# Refining an antibody against a STAS/SEC14 domain protein

The target was a STAS/SEC14 domain-containing protein from Asticcacaulis, possibly one domain of it. Its site was a largely helical surface bordered by loops, and the binder was an antibody Fv.

Target sequence: MLEIDIDPDRKLMTFRVLGEIDSARLTDLIIEGYQANRSAWTYRRIFDYRRATGLYDYGEVERLLAWWHGETAGMDICNKVAVITNEVLFEVRARVFDEAYTHGQIQTFDRTSKALEWLDSVAPAQSRP

Starting heavy and light chains: VH: QVQLQESGPGLVKPSETLSLTCTVSGFSITKYLMHWVRQAPGKGLEWLGVILSESSPLYNTPFTSRLTISVDTSKNQFSLKLSSVTAADTAVYYCAREDPWAIEHWGQGTLVTVSS VL: EIVLTQSPDFQSVTPKEKVTITCRASQSVSSSLHWYQQKPDQSPKLLIKHASRLASGIPSRFSGSGSGTDFTLTINSLEAEDAATYYCQQMYGLPFTFGQGTKLEIK

Folding the sequences together gives this model.
Amino acid sequence: MLEIDIDPDRKLMTFRVLGEIDSARLTDLIIEGYQANRSAWTYRRIFDYRRATGLYDYGEVERLLAWWHGETAGMDICNKVAVITNEVLFEVRARVFDEAYTHGQIQTFDRTSKALEWLDSVAPAQSRP
Amino acid sequence: QVQLQESGPGLVKPSETLSLTCTVSGFSITKYLMHWVRQAPGKGLEWLGVILSESSPLYNTPFTSRLTISVDTSKNQFSLKLSSVTAADTAVYYCAREDPWAIEHWGQGTLVTVSS
Amino acid sequence: EIVLTQSPDFQSVTPKEKVTITCRASQSVSSSLHWYQQKPDQSPKLLIKHASRLASGIPSRFSGSGSGTDFTLTINSLEAEDAATYYCQQMYGLPFTFGQGTKLEIK
Repeated sequence: MLEIDIDPDRKLMTFRVLGEIDSARLTDLIIEGYQANRSAWTYRRIFDYRRATGLYDYGEVERLLAWWHGETAGMDICNKVAVITNEVLFEVRARVFDEAYTHGQIQTFDRTSKALEWLDSVAPAQSRP
Repeated sequence: QVQLQESGPGLVKPSETLSLTCTVSGFSITKYLMHWVRQAPGKGLEWLGVILSESSPLYNTPFTSRLTISVDTSKNQFSLKLSSVTAADTAVYYCAREDPWAIEHWGQGTLVTVSS
Repeated sequence: EIVLTQSPDFQSVTPKEKVTITCRASQSVSSSLHWYQQKPDQSPKLLIKHASRLASGIPSRFSGSGSGTDFTLTINSLEAEDAATYYCQQMYGLPFTFGQGTKLEIK
């Protein structure tokens, strides 16, 4: 299950993942959420996994990023993504993924307030490598 | 050209500390999840723990009080220390690299025997 | 912890036959289930990752299927060099665990 919250005043799009992760369905739901909310594609993004259980399969994360990069090619978007999790394995895997593929554009936090501080920081992530 | 090689003493006395080093080449150790796995003679595989760079390692539950995994980034090595060993710790010890999210590359293994 | 139970423990097989090995997880591991081959005095070798994806350099006679709790490794037309012990492994949740192994021998 996925809940999407749009905050136009903060330019913030929050994806809240709930329950056991079905990776292929989660990727499809995230894509559908983006497609339904094109006006928010320039917003900063939070993915909140604190109420989720299980694994988001690596291949499905790759599929999501490939789709996103294809759809946003040439757009001036915010590249920072904050991930909120309270599971150590999830945090470690997100860091490995960022080191390999997104190079400082993904960061994990244990609470929303820290995620917002990072998203609001003076030096945002680079828009391209 | 990815290579991993375990090294350390093959014989350790009971109650002492087992200490092993994994030396890697063909990649930077800081970019991958690095694992220790062991196999007692004639038995199955047992996961011991994993580390990413200089972060806190994650250990299998029975080993949390005896196991230390650490990284030396300047030497492109990571190591295992297992304290208070008994004969039950006799095993072939493997270091291994995870490619997301499967263990793709294994060292050749080193037998450690715990004996008086 | 997630227990993986393989079946059978041991099987004596004739070359060119189809061999099926199963792995059952005590709870869902989604697709985070991997298969390894280990020959005597050798390191494990990854065969199948993520339940069904053939690892690099592995012959196409090997395949994997399943998700959730029930998984199968299949060897179509067994060859003599396939005599080995086979392990499933989950990397869905900590601690990571292996099945007890399935030994295949050639008749």

The site combined exposed hydrophobic residues, including target L55, Y58, L89, V92 and V96, with charged ones such as D57, E62, R93, R95 and E99. Antibody residues are marked heavy or light and numbered sequentially along each chain. All structures and effects described here came from computation, not experiment.

## Round 1: heavy L33I + heavy E98D + light Y92F

This variant's predicted affinity seemed far lower than the starting design's. Heavy L33 had rested on target V92 and V96, heavy E98 had paired with target R93, and light Y92 had covered target G54 and L55. The shorter aspartate might have missed the arginine, but no reliable pose emerged to show it.

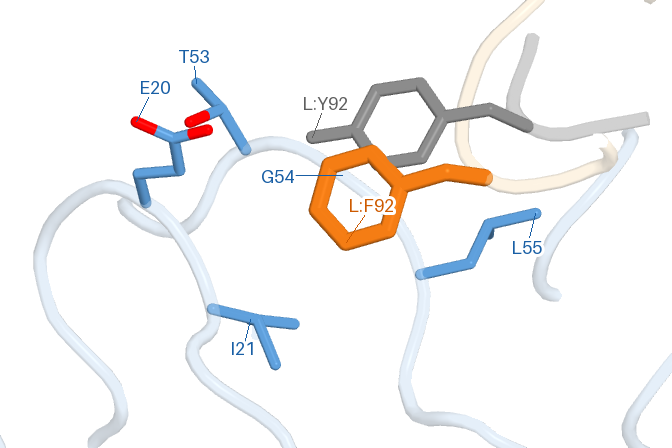
Light Y92F near target E20, G54 and L55, with the old side chain gray, the new one orange and target residues blue. The close-ups each come from a single predicted structure, whose polar contacts are dashed; the description keeps to bonds found in a majority of the models.

## Round 2: heavy W101R + light G93I

When assessed, this binder was predicted to fall far short of the start. Heavy W101 had lain against target Y58 and R93, while light G93 grazed target L89. The variant could not be placed confidently; an arginine beside target R93 plausibly traded aromatic packing for repulsion.

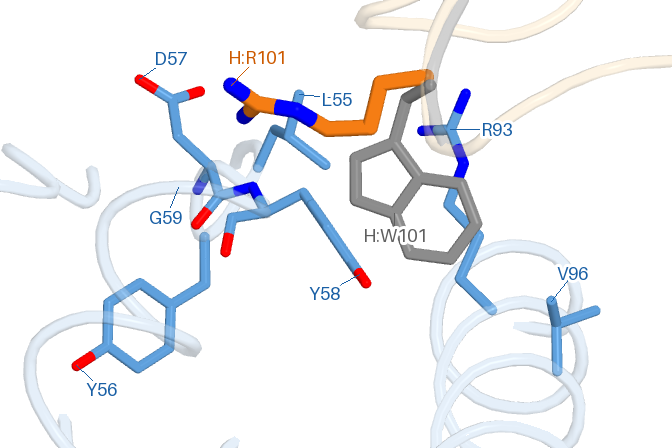
Heavy W101R, laid onto the earlier pose, near target Y58 and R93.

## Round 3: heavy E54D + light R53K

In the modelled complex, this pair enhanced affinity, and the variant became the current lead. Heavy E54 had lacked a steady partner, whereas the aspartate formed a salt bridge with target R95. Light 53 lost only a glancing touch on target G59. Elsewhere, heavy K31 paired with target E99, among other packing changes. The new charge pairs offered a likely explanation, though neither substitution was tested alone.

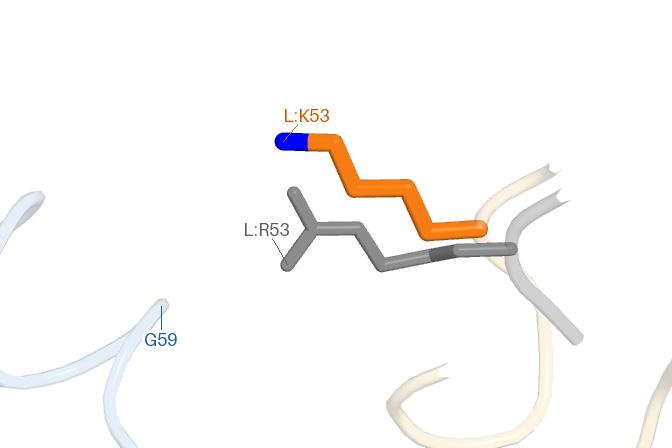
Light R53K beside target G59.

## Round 4: heavy L52Y + heavy E98W + light Y92S

By the calculations, these substitutions appeared to compromise binding severely against the current lead. Heavy L52 had contacted target V92 and V96, and light Y92 had hydrogen-bonded to the backbone of target I21 and T53. Tryptophan could not reproduce heavy E98's salt bridge to target R93, but without a dependable pose the cause stayed open.

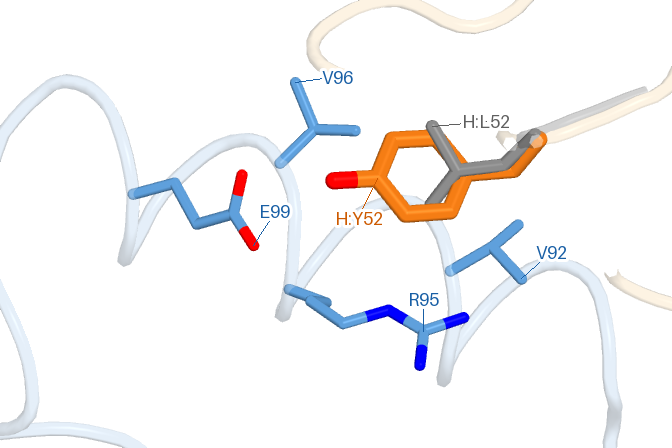
Heavy L52Y, laid onto the earlier pose, near target V92, R95 and V96.

## Round 5: light S30G + light K53R + light Y92A

Predicted affinity improved, and all three substitutions were carried forward. The restored light R53 lay against target Y58 and bridged to target E62, where lysine had made no steady contact. Arginine's flat, charged tip suits that double role. Light 30 and 92 gave up their hydrogen bonds to the target backbone, while heavy P100 gained target Y101. The gains apparently outweighed the losses.

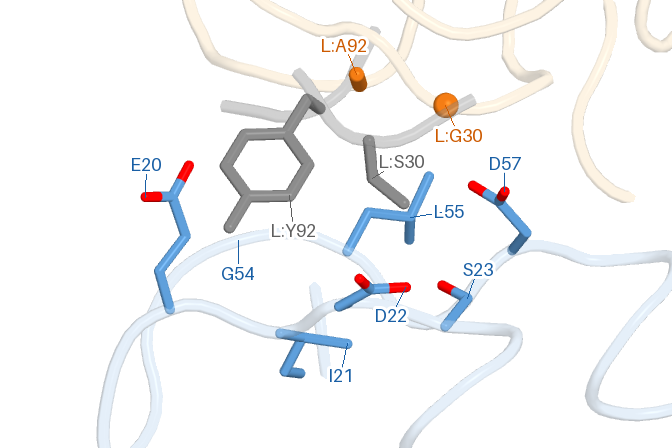
Light Y92A and S30G near target I21, S23, L55 and D57.

## Round 6: heavy P100A + light S32G

Computed affinity seemed about the same, so the current lead stayed. Heavy P100 had touched target Y58, V96 and Y101; alanine kept only the first. Light 32 lost faint contacts with target L55 and D57, while heavy W101 picked up target F90. The proline's extra packing looked dispensable.

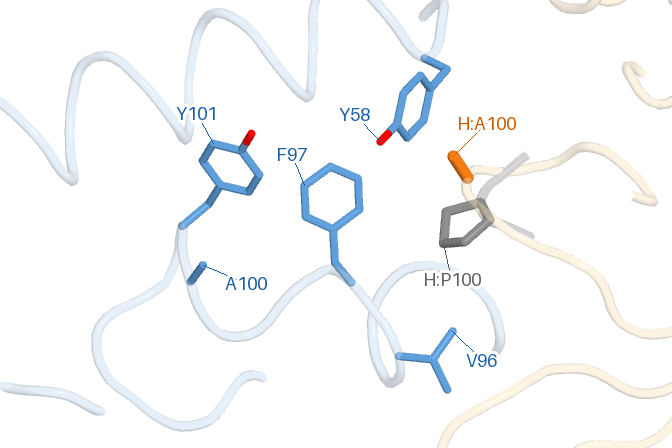
Heavy P100A near target Y58, V96 and Y101.

## Round 7: heavy L33D + heavy W101Y

This binder was predicted to underperform the current lead badly. Heavy W101 had nestled among target L55, Y58, V61, R93 and F97, hydrogen-bonding to the R93 backbone. The pair shrank that ring and put a charge where heavy L33 had met two target valines. Either could have hurt, and no trustworthy pose resulted.

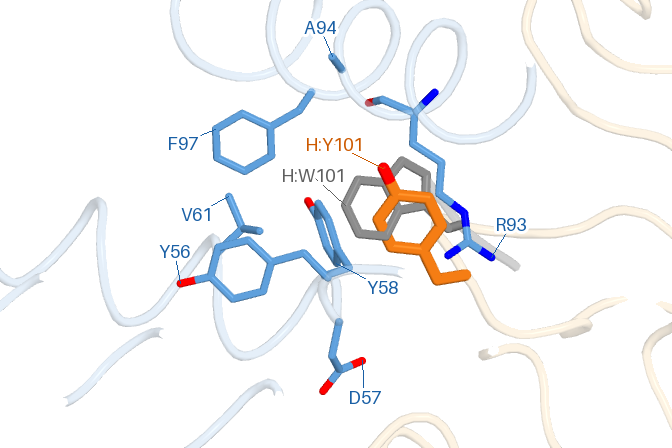
Heavy W101Y near target Y58, V61, R93 and F97.

## Round 8: heavy L33I + heavy S56A + heavy W101Y

In the modelled complex, this combination sharply reduced affinity. Heavy I33 retained target V92 and V96, and heavy 56 lost only a brush with target V88. Heavy Y101 contacted target D57, Y58 and R93 but lost L55, V61, F97 and the backbone hydrogen bond. That suggested a single ring could not fill the indole's place.

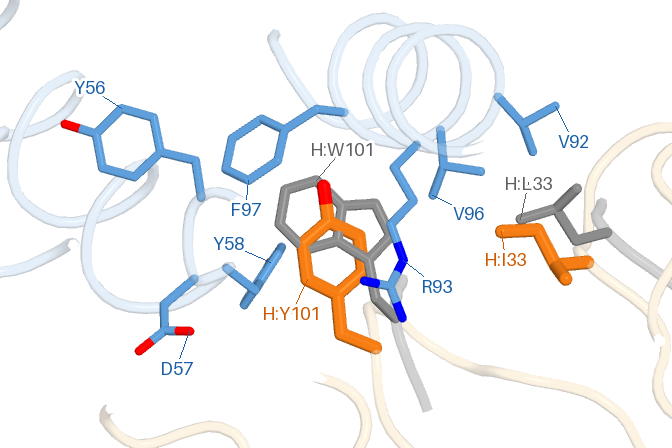
Heavy W101Y and L33I near target Y58, V92, R93 and V96.

## Round 9: heavy P100K + light S31K

By the calculations, this pair appeared roughly neutral and was not kept. Like alanine earlier, heavy K100 held only target Y58. Light K31 preserved a hydrogen bond to target D57, unsurprisingly for one made through the backbone, and added packing there without evident net benefit.

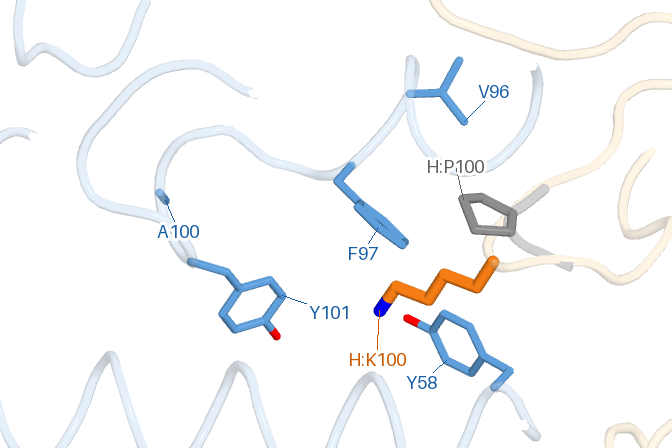
Heavy P100K near target Y58, V96 and Y101.

## Round 10: heavy K31T + light F96L

Predicted affinity was heavily compromised relative to the current lead. Threonine lacked the reach and charge with which heavy K31 had engaged target E99, and light 96 lost the ring that had met target L89. With no convincing pose, the two effects could not be separated.

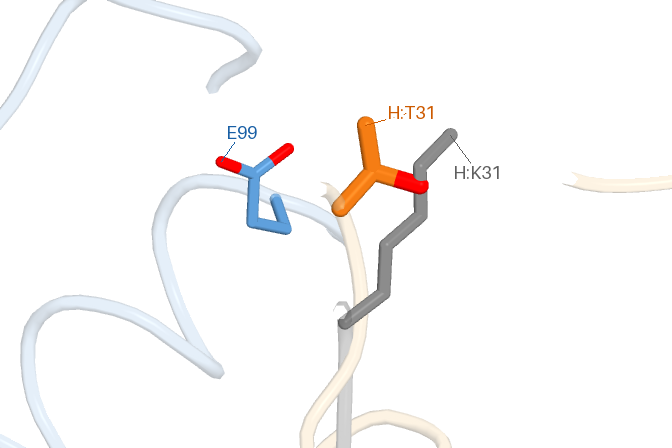
Heavy K31T beside target E99.

## Round 11: heavy W101R + light H50L

Modelled affinity seemed far below the current lead's. Both original rings had leaned on target Y58, so the pair probably stripped that tyrosine of packing while bringing positive charge near target R93. The variant's placement was too uncertain to confirm this.

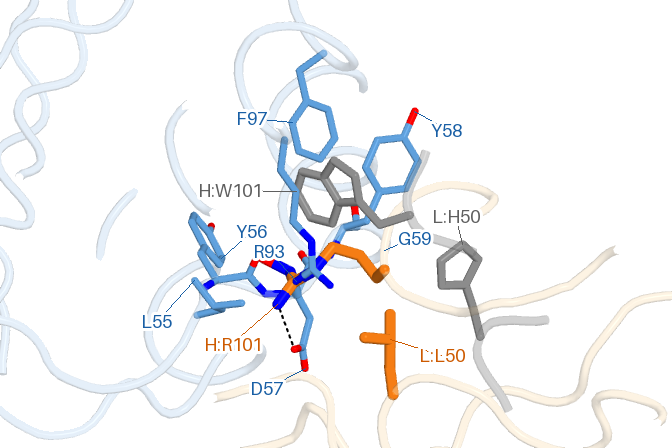
Heavy W101R and light H50L near target Y58 and R93.

## Round 12: heavy E98D + heavy P100L + light A92W

On assessment, this binder was predicted to underperform the current lead. Heavy D98 lost the bridge to target R93, heavy L100 kept only target Y101, and light W92 reached target L55 and D57. The pose shifted and heavy K31 parted from target E99, so the added bulk may have displaced useful contacts.

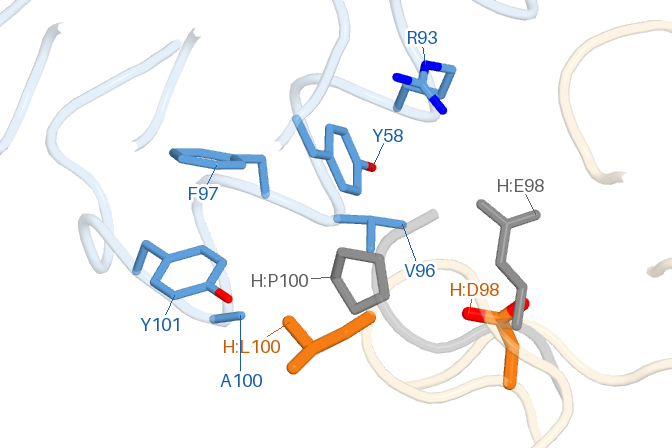
Heavy P100L and E98D near target Y58, R93 and Y101.

## Round 13: heavy W101D + light H50V

For the computed complex, this was a strongly affinity-reducing change. Aspartate was a small, charged replacement for heavy W101 in a mostly hydrophobic pocket, and valine removed light H50's ring from beside target Y58. Lost packing was a reasonable inference, although no firm pose was found.

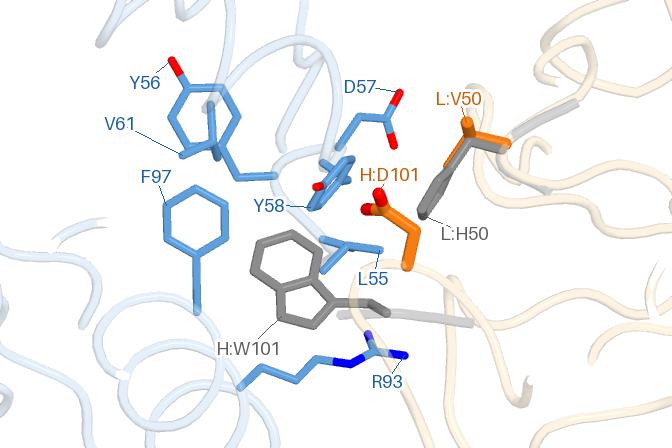
Heavy W101D and light H50V, laid onto the earlier pose, near target Y58, V61 and F97.

## Round 14: heavy W101D + light F96Q

According to the predictions, these substitutions greatly weakened binding. Both put polar groups where aromatic rings had met hydrophobic surface, heavy W101 in its pocket and light F96 on target L89. Burying such groups is usually costly, but the new contacts could not be resolved.

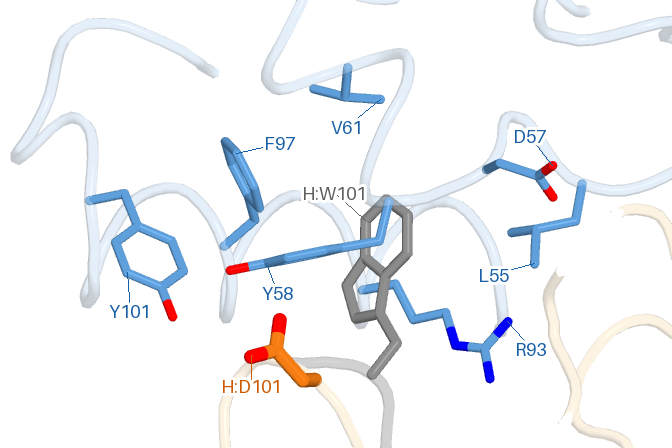
Heavy W101D, laid onto the earlier pose, near target L55, Y58 and F97.

## Round 15: light V29N + light G30H

Expected affinity fell below the current lead's. Both original residues had only skimmed target D57. Light N29 remained peripheral, light H30 settled against target L55 and D57, and heavy L52 lost target V96. These modest changes did not clearly explain the decline.

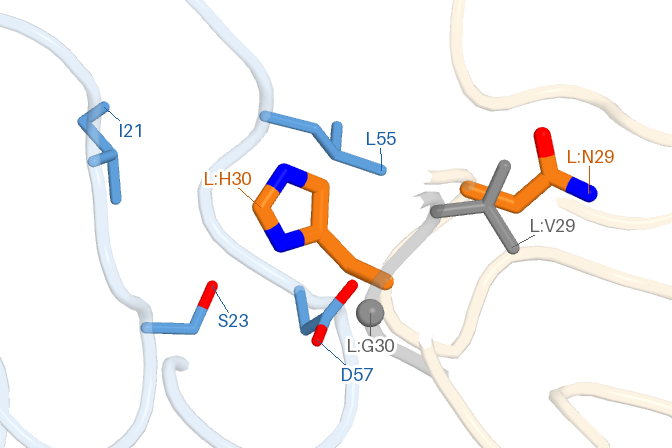
Light G30H and V29N near target L55 and D57.

## Round 16: heavy S55A + light A92Y

Predicted affinity seemed higher, and this variant became the current lead. The restored light Y92 covered target G54 and L55, where alanine had scarcely reached L55. Heavy 55 gave up its hydrogen bond to target R95, and heavy E98's bridge to target R93 also disappeared. Aromatic packing may have compensated, but the tyrosine's removal had accompanied a gain in round 5, so it could not take sole credit.

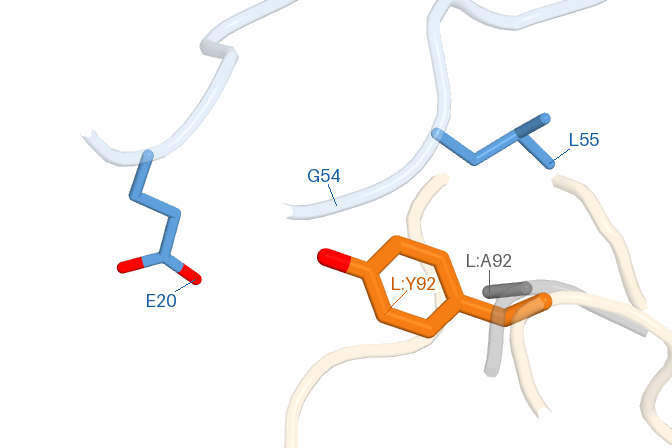
Light A92Y near target E20, G54 and L55.

## Round 17: heavy L52F + light G30I + light Y92F

This binder was predicted to perform far worse than the current lead. Heavy F52 kept the leucine's partners, target V92, R95 and V96, and light I30 pressed on target D57, which glycine had only grazed. Light F92 lost target G54, and light S31 lost its backbone hydrogen bond to target D57. Crowding was possible, but the contacts hardly explained so large a drop.

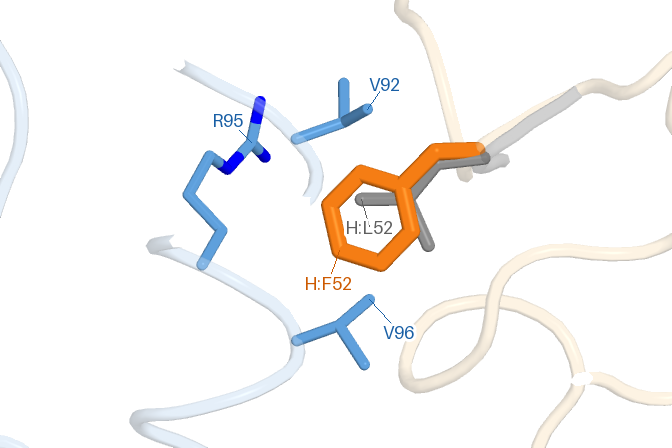
Heavy L52F near target V92, R95 and V96.

## The best design: heavy E54D + heavy S55A + light S30G

The round 16 variant was the overall best, with a confidently modelled interface and predicted binding far better than the start's. Light R53 and Y92 had both reverted, leaving three net substitutions.

Final sequences: VH: QVQLQESGPGLVKPSETLSLTCTVSGFSITKYLMHWVRQAPGKGLEWLGVILSDASPLYNTPFTSRLTISVDTSKNQFSLKLSSVTAADTAVYYCAREDPWAIEHWGQGTLVTVSS VL: EIVLTQSPDFQSVTPKEKVTITCRASQSVGSSLHWYQQKPDQSPKLLIKHASRLASGIPSRFSGSGSGTDFTLTINSLEAEDAATYYCQQMYGLPFTFGQGTKLEIK

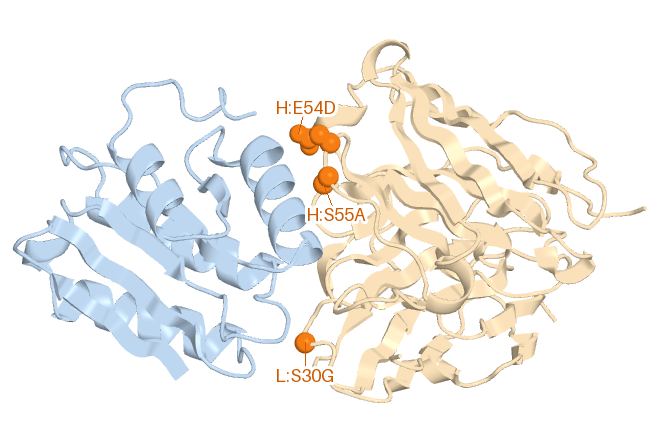
The final complex, with the target pale blue, the binder pale orange, and heavy E54D, heavy S55A and light S30G as orange spheres.

## What this target wants from a binder

The predictions favored tryptophan at heavy 101, packed among target L55, Y58, V61, R93 and F97 and hydrogen-bonded to the R93 backbone. Every variant with arginine, aspartate or tyrosine there fared far worse, although each carried other substitutions.

Around it, the favored design kept leucines at heavy 33, 52 and 58 and light 94 against target V88, L89, V92 and V96. Rings at light H50, Y92 and F96 met target Y58, L55 and L89 respectively, while light S31 and M91 made backbone hydrogen bonds to target D57 and R93. Complementary charges completed the interface: heavy K31 with target E99, heavy D54 with target R95, and light R53 with target E62.

Heavy 100 tolerated alanine or lysine in the combinations tried. The predictions disfavored combinations that enlarged heavy 52, put bulky residues at light 30, or introduced charge into the hydrophobic contacts. They also disfavored every variant that replaced heavy E98, even though the best design lacked its salt bridge.